The target was holo-[acyl-carrier-protein] synthase from Clostridium acetobutylicum.

Target sequence: MIKGVGVDIIEINRVKNAIDRNYKFIEKLFSRREIAYIKAEKTKAQYIAGRFSAKEAVSKALGTGFRGFSFKNIEIHKDDLGKPIVVLNGGARAIAEGYGKYQVQLSISHDREKAIAYAVLEVF

Starting nanobody (VHH) binder, numbered sequentially along the chain: EVKLVESGGGLVQPGGSLRLSCAASGSSVLRGPKGWYRQTPGKQRDLVADIFVDGTIVYGDSVKGRFTISRDNTKNTVYLQMNSLKPEDTAVYYCYGFRRTFGEYWGQGTQVTVSS

Folding the sequences together gives this model.
Amino acid sequence: MIKGVGVDIIEINRVKNAIDRNYKFIEKLFSRREIAYIKAEKTKAQYIAGRFSAKEAVSKALGTGFRGFSFKNIEIHKDDLGKPIVVLNGGARAIAEGYGKYQVQLSISHDREKAIAYAVLEVF
Amino acid sequence: EVKLVESGGGLVQPGGSLRLSCAASGSSVLRGPKGWYRQTPGKQRDLVADIFVDGTIVYGDSVKGRFTISRDNTKNTVYLQMNSLKPEDTAVYYCYGFRRTFGEYWGQGTQVTVSS
Repeated sequence: MIKGVGVDIIEINRVKNAIDRNYKFIEKLFSRREIAYIKAEKTKAQYIAGRFSAKEAVSKALGTGFRGFSFKNIEIHKDDLGKPIVVLNGGARAIAEGYGKYQVQLSISHDREKAIAYAVLEVF
Repeated sequence: EVKLVESGGGLVQPGGSLRLSCAASGSSVLRGPKGWYRQTPGKQRDLVADIFVDGTIVYGDSVKGRFTISRDNTKNTVYLQMNSLKPEDTAVYYCYGFRRTFGEYWGQGTQVTVSS
């Protein structure tokens, strides 16, 4: 059963400007593993914006927004087919597990100006 | 159910080497980042090594140049070659992996003790 959906859109330049002003913006919003990948690959603002919008979309699909957990509690990775993997930790995981056995489906897209993410929380 | 099983730990003298292995049980293929963390009593787990799906590798600062992570996706296995071991490498070593549907999984841990 679909328990929740969430969508988020963000201007890539907003993310770029935040990074340029203070790279610690990234360190406050991303897990240590996510930051390690970002730094190792020197990823572009577009990529980071997609991850940021994905975390927002997932938080909305949980039905609470960022209440009782932070952006770091929602990790976004990719599998070998390029499909998003969502990992919930801490308070975000507690909320999802409170609904039962779950999975989060995620899609991320972008153009030159904007990134968008769409999340679906399924409960079984 | 997916379980990760570490092997290859043990007691070794300073300067020695060990090779850890981590295999996924069951029929499921790990499809995301994989790696190793370690923990000493009373401390949080520390990064040892991450290997990402595109081959990007990140090492913890204290193990760079001494440890090498590798993987065999056909065997659903990740390896850690540990050379030039020091007493401060003594810890329980945990592997982790990801499944697309259920997120992050951790093994039970394997003890590595470096002592003369």

All structures and binding effects described here came from computation, not from measurement.

## Variant 1: positions 31 and 56

The first variant was p.Arg31Lys/p.Thr56Phe. In the parent, initially the starting nanobody, Arg31 of CDR1 formed a salt bridge and a backbone hydrogen bond with target Asp80. Thr56 of CDR2 lay against target Tyr37 and Glu41, hydrogen-bonding to the latter.

With the parent as the baseline, the pair sharply lowered predicted affinity. No reliable complex emerged. Lysine kept the charge, whereas phenylalanine replaced a small hydroxyl-bearing side chain with a bulky ring, making position 56 a plausible but unproven cause.

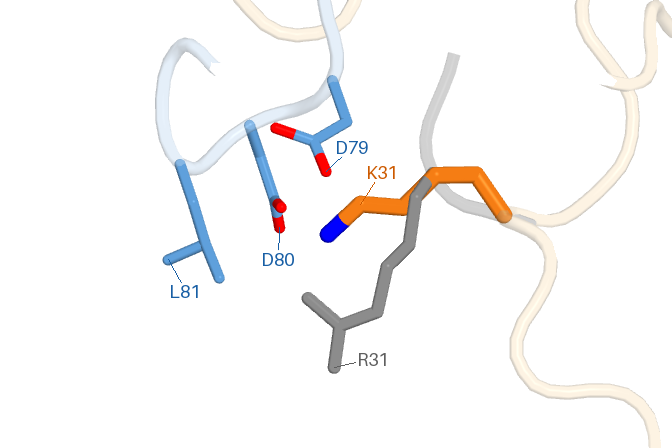
The p.Arg31Lys site, laid onto the parent's pose near target Asp79, Asp80 and Leu81, with the old side chain gray, the new one orange and target residues blue. In every panel, a dashed line is a polar contact in that particular model; some don't hold up in repeat predictions, and the text doesn't count them.

## Variant 2: position 52

The substitution p.Phe52Ser replaced a CDR2 ring that rested on Arg33 and Tyr37, in a helix of the target.

The computed verdict was reduced binding. The binder's placement became uncertain, probably because serine could not supply the broad surface that an aromatic ring offers to arginine and tyrosine.

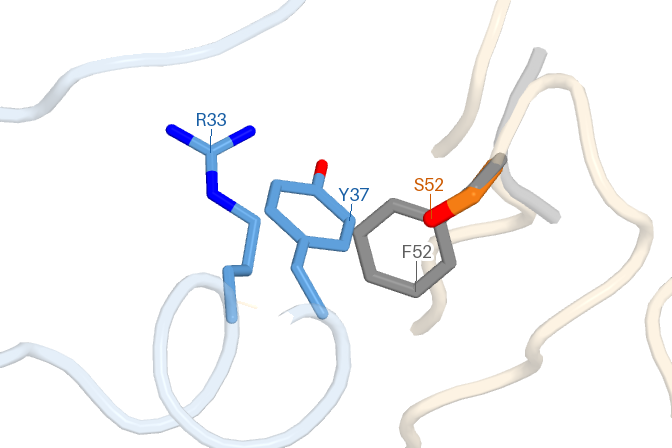
The p.Phe52Ser site with target Arg33 and Tyr37.

## Variant 3: positions 33 and 58

In p.Pro33Asn/p.Val58Ala, the residues replaced were a CDR1 proline touching target His77 and a CDR2 valine touching target Ala36.

Checked in silico, the pair looked like a major downgrade, with no dependable binding geometry. Losing proline may have loosened the loop, and alanine may have been too short to reach the helix, but these effects were not separated.

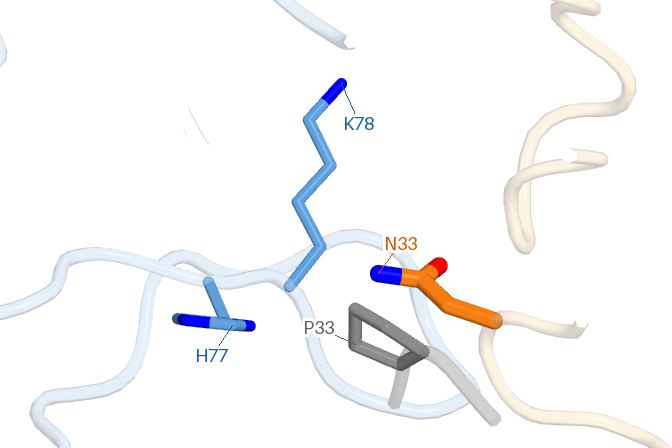
The p.Pro33Asn site with target His77 and Lys78.

## Variant 4: positions 50 and 56

The variant p.Asp50Gly/p.Thr56Leu altered two CDR2 residues. Asp50 lay against target Arg33, while Thr56 contacted target Tyr37 and Glu41.

According to the prediction, the binder became much worse at holding the target. Its position could not be established. Glycine removed a negative charge beside an arginine and leucine removed a hydrogen-bonding hydroxyl, so either could have been responsible.

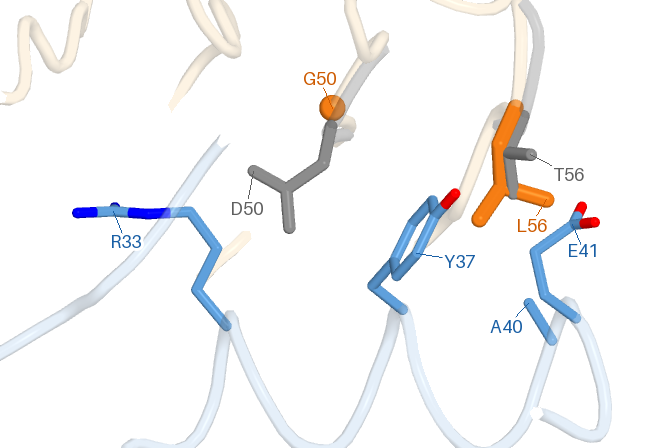
The p.Asp50Gly/p.Thr56Leu sites, laid onto the parent's pose, with target Arg33, Tyr37, Ala40 and Glu41.

## Variant 5: position 31

The single substitution p.Arg31Ser replaced the arginine that engaged target Asp80 through both side chain and backbone.

Following this change, the binder was predicted to bind about as strongly as before, and the parent was retained. Ser31 only grazed target Asp79, Asp80 and Ile85. The salt bridge was apparently dispensable, perhaps because an exposed ion pair gains little over interacting with water.

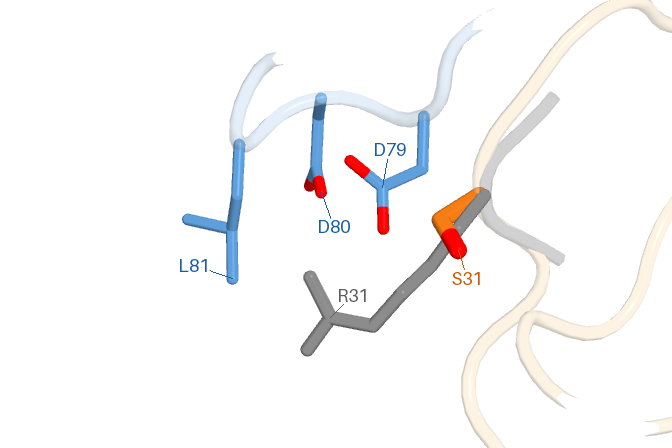
The p.Arg31Ser site with target Asp79, Asp80 and Leu81.

## Variant 6: positions 96 and 104

The pair p.Tyr96Ala/p.Glu104Met changed two CDR3 partners of target Arg33. Tyr96 packed against that arginine, and Glu104 formed a salt bridge with it.

Relative to the parent, computed affinity fell steeply, and no convincing complex was obtained. Removing an aromatic surface and a complementary charge together probably left the arginine poorly accommodated, although the share of each was unknown.

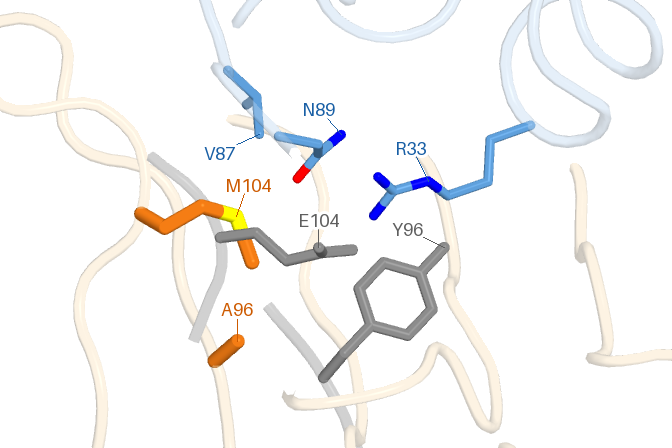
The p.Tyr96Ala/p.Glu104Met sites with target Arg33, Val87 and Asn89.

## Variant 7: positions 52 and 100

The variant p.Phe52Asn/p.Arg100Lys replaced the ring over target Arg33 and Tyr37 along with a CDR3 arginine. Arg100 formed a salt bridge with target Asp79 and lay against the like-charged target Lys83.

The predicted verdict was weaker binding, with the docking left in doubt. Loss of the ring could have sufficed, as it had with serine, so the cost of lysine could not be judged.

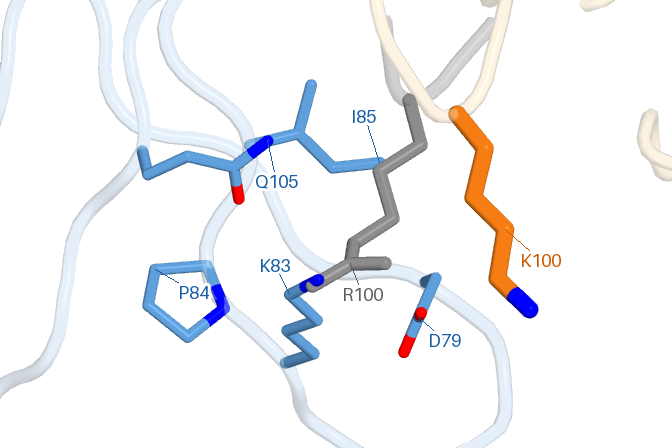
The p.Arg100Lys site with target Asp79, Lys83 and Ile85.

## Variant 8: position 54

The substitution p.Asp54His affected a CDR2 aspartate that touched and hydrogen-bonded to target Tyr37, close to the negative charge of target Glu41.

In silico, it looked like a downgrade. No trustworthy pose remained to explain why. Any relief of charge repulsion was evidently insufficient, and the rigid imidazole ring may have fitted the site poorly.

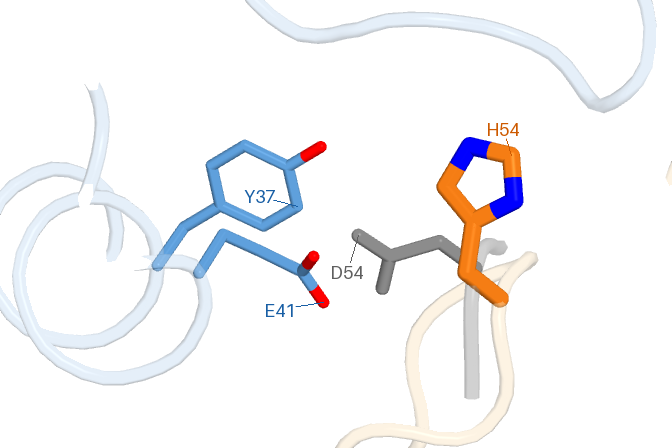
The p.Asp54His site with target Tyr37 and Glu41.

## Variant 9: positions 33 and 54

In p.Pro33Ile/p.Asp54Leu, branched hydrophobic residues replaced the proline against target His77 and the aspartate bonded to target Tyr37.

The prediction made this binder far worse at holding the target and gave it no settled position. An altered CDR1 conformation, a poor fit of leucine, or both could have accounted for the loss.

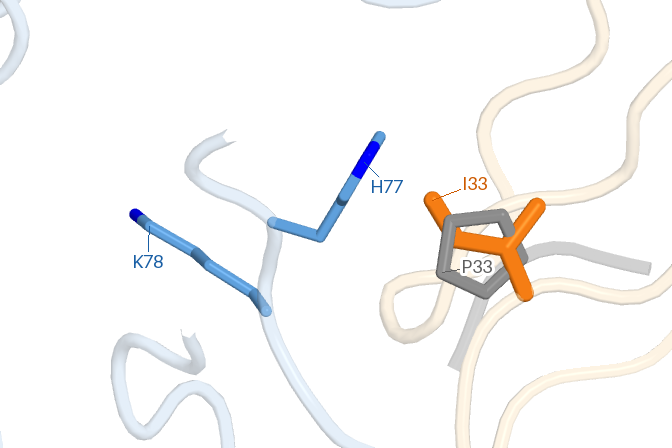
The p.Pro33Ile site with target His77 and Lys78.

## Variant 10: positions 31 and 101

The pair p.Arg31Gly/p.Thr101Val replaced the partner of target Asp80 and a CDR3 threonine that lay against target Gln103.

After these substitutions, modelled binding was much weaker and the complex was ill defined. Since serine had been tolerated at position 31, the lost charge alone was an unlikely cause. Glycine may have made CDR1 too flexible, or valine may have suited the polar glutamine less well than threonine.

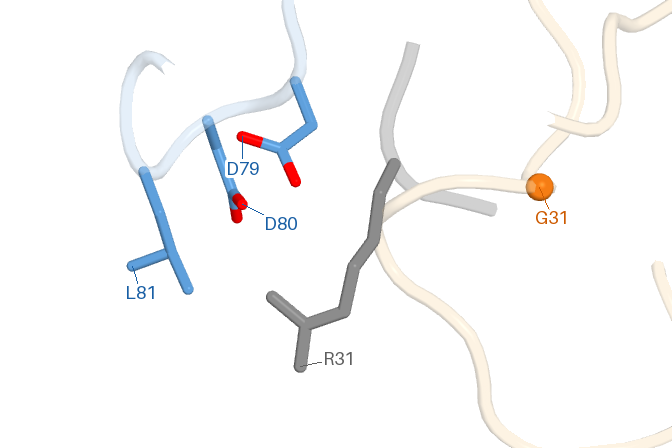
The p.Arg31Gly site, laid onto the parent's pose, with target Asp79, Asp80 and Leu81.

## Variant 11: position 53

The substitution p.Val53Ala shortened a CDR2 side chain that pressed against target Asp79 and Asp80.

With the parent as the baseline, it raised predicted affinity, and this variant became the new parent. Ala53 kept both contacts, while the binder's Asp50 went from simple packing to a salt bridge with target Arg33. A smaller nonpolar group beside two carboxylates may have let CDR2 settle more favorably.

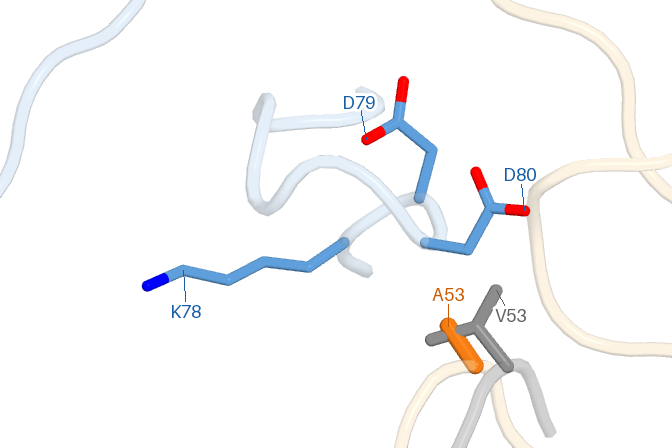
The p.Val53Ala site with target Lys78, Asp79 and Asp80.

## Variant 12: positions 33 and 56

The variant p.Pro33Leu/p.Thr56Ile replaced the proline, which now touched target Arg33 as well as His77, and the threonine against target Tyr37 and Glu41.

The computed verdict was greatly reduced binding, without a credible pose. Isoleucine preserved threonine's branching but could not hydrogen-bond to the glutamate, and leucine lacked proline's backbone constraint. Neither position had been changed alone, so both explanations remained tentative.

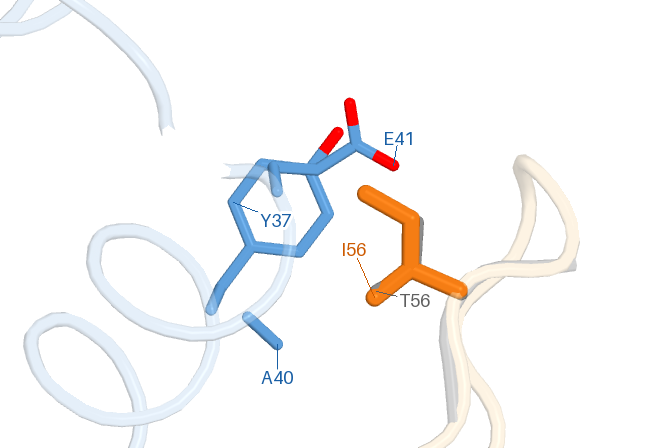
The p.Thr56Ile site, laid onto the parent's pose, with target Tyr37, Ala40 and Glu41.

## Variant 13: positions 98 and 99

The pair p.Phe98Ile/p.Arg99Asp altered neighbors in CDR3. Phe98 rested on target Arg33, His77 and Val87, whereas Arg99 only brushed target Ile85.

Checked in silico, the pair looked like an upgrade, and it was carried forward. Ile98 packed against target Arg33, His77 and Ile85, while Asp99 remained peripheral. Elsewhere, the binder's Asp54 gained a salt bridge with target Lys78. A more compact hydrophobic residue may have fitted the target's strands better, or the charge reversal may have helped indirectly.

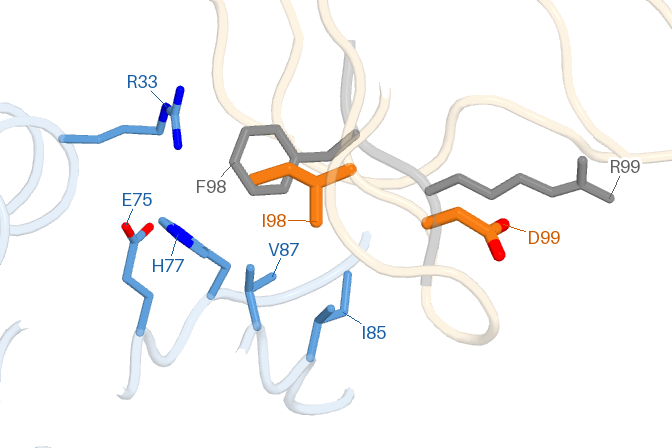
The p.Phe98Ile/p.Arg99Asp sites with target Arg33, His77, Ile85 and Val87.

## Variant 14: positions 52 and 104

In p.Phe52Leu/p.Glu104Gln, the residues replaced were the ring against target Arg33 and Tyr37 and the glutamate paired with that same arginine.

According to the prediction, the binder held the target far less well, and its orientation was unresolved. Leucine preserved hydrophobicity and glutamine preserved shape, which suggested that aromaticity, negative charge or both mattered around the arginine.

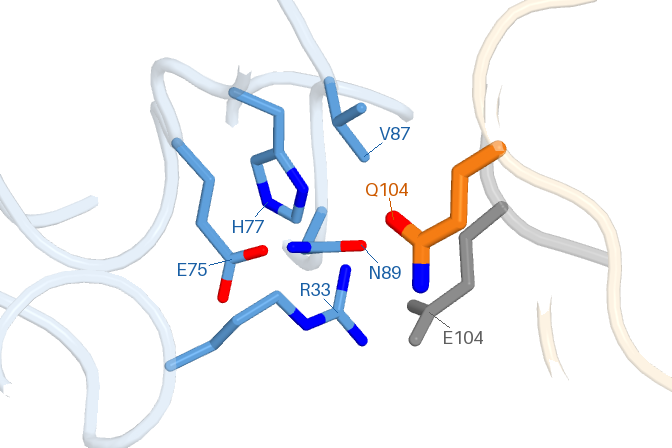
The p.Glu104Gln site with target Arg33, His77 and Val87.

## Variant 15: positions 32 and 103

The variant p.Gly32Ser/p.Gly103Arg added side chains at two glycines. Gly32 in CDR1 lightly touched target Lys78, Asp79 and Ile85, and Gly103 in CDR3 skimmed target Val87.

Following these changes, the binder was expected to bind much more weakly. No reliable pose was found, and such faint contacts offered little explanation. Glycine permits tight approaches and unusual backbone angles, either of which might have been lost.

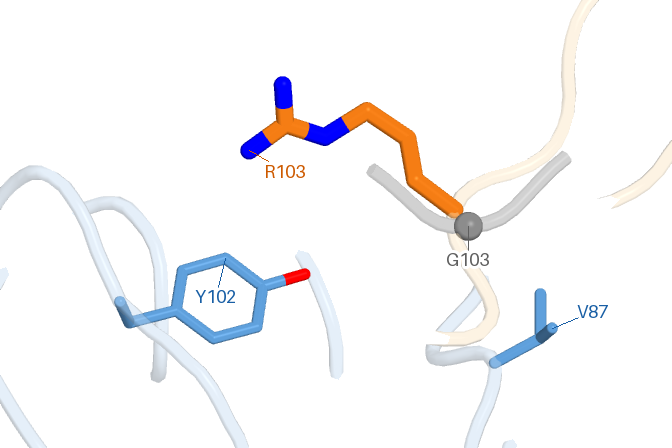
The p.Gly103Arg site, laid onto the parent's pose, with target Val87 and Tyr102.

## Variant 16: position 52

The substitution p.Phe52Ser was tested again, now in the parent carrying Ala53, Ile98 and Asp99. The ring still lay against target Arg33 and Tyr37.

Against this baseline, predicted affinity dropped sharply. Ser52 made only glancing contact with target Tyr37, and the binder's Asp54 lost its hydrogen bond and packing there. New contacts joined binder Tyr37 to target Arg33, binder Asp46 to target Arg32 through a salt bridge, and binder Glu104 to target Val87. They did not compensate, suggesting that the ring had held CDR2 in place on the helix.

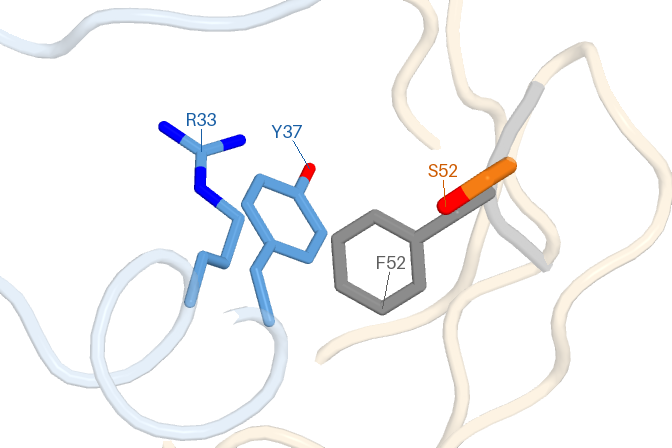
The p.Phe52Ser site with target Arg33 and Tyr37.

## Variant 17: position 32

Here p.Gly32Ser was made alone, at the glycine bordering target Lys78, Asp79 and Ile85.

The modelled verdict was greatly reduced binding, with no well-defined complex. Serine was thus sufficient to explain the loss in variant 15. CDR1 probably needed glycine's backbone freedom or its lack of bulk.

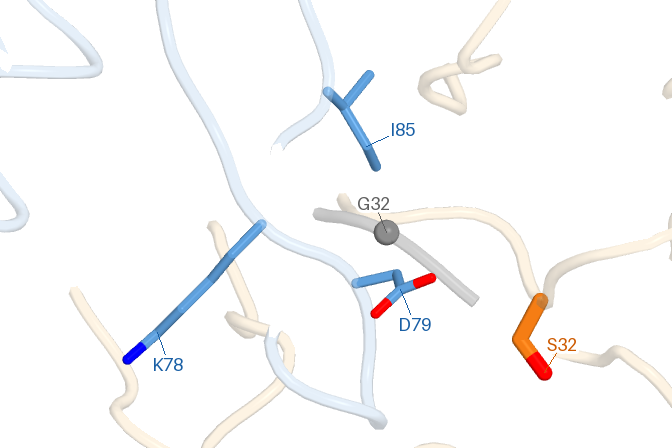
The p.Gly32Ser site, laid onto the parent's pose, with target Lys78, Asp79 and Ile85.

## Variant 18: positions 102 and 103

The pair p.Phe102Gly/p.Gly103Arg changed a CDR3 phenylalanine with no consistent target contact and the adjacent glycine near target Val87.

In silico, this looked like an upgrade, and the variant became the parent. Gly102 lightly touched target Ile85, Val86 and Val87, and Arg103 grazed target Tyr102. The binder's Thr101 regained packing against target Gln103, while Ile98 lost its contacts with target Arg33, His77 and Ile85. The contacts did not clearly explain the gain. Dropping an unused ring and shifting the glycine may have let the loop follow the target's strands more comfortably.

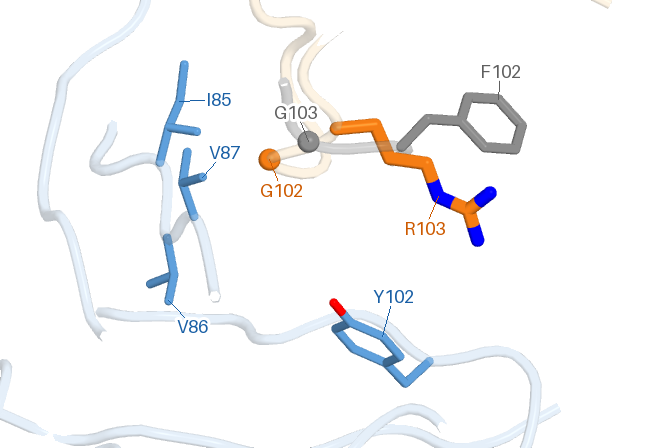
The p.Phe102Gly/p.Gly103Arg sites, with the old binder laid onto the new pose, beside target Ile85, Val86, Val87 and Tyr102.

## Variant 19: positions 54 and 99

The variant p.Asp54Met/p.Asp99Leu replaced two aspartates. Asp54 hydrogen-bonded to target Tyr37 and formed a salt bridge with target Lys78, packing against both near target Glu41. Asp99 only brushed target Ile85.

According to the prediction, the binder was about as good at holding the target as before, so the parent was kept. Met54 lay against target Asp80, and Leu99 stayed peripheral. The binder's Tyr96 lost a hydrogen bond to target Arg33, and its Arg103 approached the like-charged target Arg93. New packing by the flexible methionine and relief of repulsion from Glu41 may have offset the lost polar bonds.

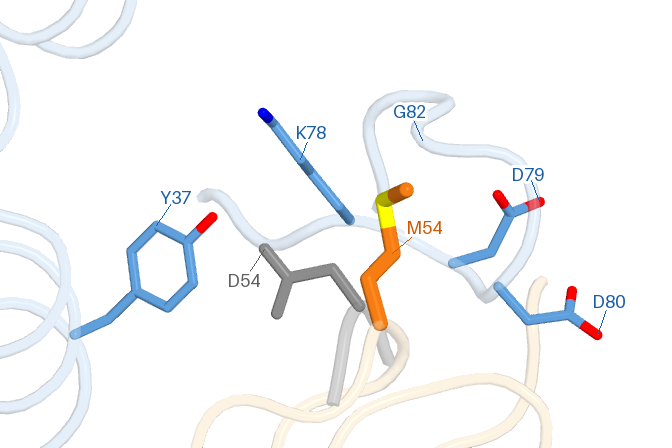
The p.Asp54Met site with target Tyr37, Lys78, Asp79 and Asp80.

## What the target favored

The best design was variant 18, which carried p.Val53Ala/p.Phe98Ile/p.Arg99Asp/p.Phe102Gly/p.Gly103Arg. It was predicted to bind far better than the starting nanobody, through a confidently modelled interface.

Final sequence: EVKLVESGGGLVQPGGSLRLSCAASGSSVLRGPKGWYRQTPGKQRDLVADIFADGTIVYGDSVKGRFTISRDNTKNTVYLQMNSLKPEDTAVYYCYGIDRTGREYWGQGTQVTVSS

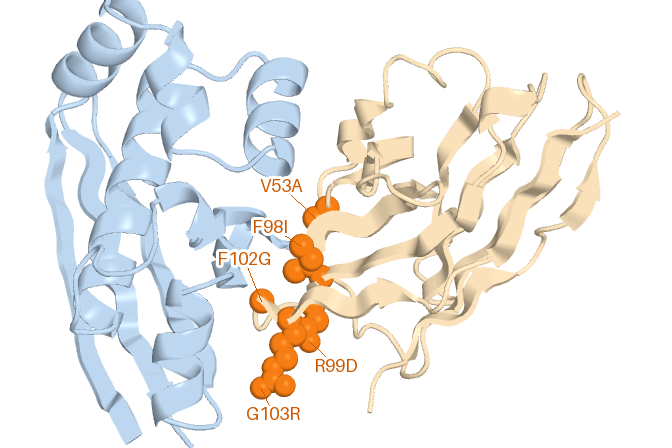
The whole final complex, with the target pale blue, the binder pale orange and the side chains that differ from the start shown as orange spheres.

On the target's helix, the predictions favored an aromatic residue at binder position 52, covering target Arg33 and Tyr37. That arginine also received packing and a hydrogen bond from binder Tyr96 and a salt bridge from binder Glu104. Farther along, the small polar Thr56 of the binder bonded to target Glu41, and its Val58 covered target Ala36. Apart from Phe52, these binder residues were changed only in pairs, so their individual importance was less certain.

Beside target Asp79 and Asp80, the predictions favored alanine over valine at binder position 53. Binder Arg100 formed salt bridges to both aspartates, while the charge at position 31 appeared optional. Along the target's strands, the favored binder kept Gly32 and Pro33 near target His77 to Asp79, and placed the hydrophobic Ile98 on target Val87 and the polar Thr101 on target Gln103, followed by Gly102 and Arg103. Binder positions 54 and 99 accepted either two aspartates or methionine and leucine together.

The predictions argued against removing the ring at binder position 52, adding even serine's small side chain at 32, or placing histidine at 54. On the weaker evidence of paired substitutions, they also disfavored replacing Pro33, putting larger hydrophobic residues at 56, and removing the negative charges that faced target Arg33.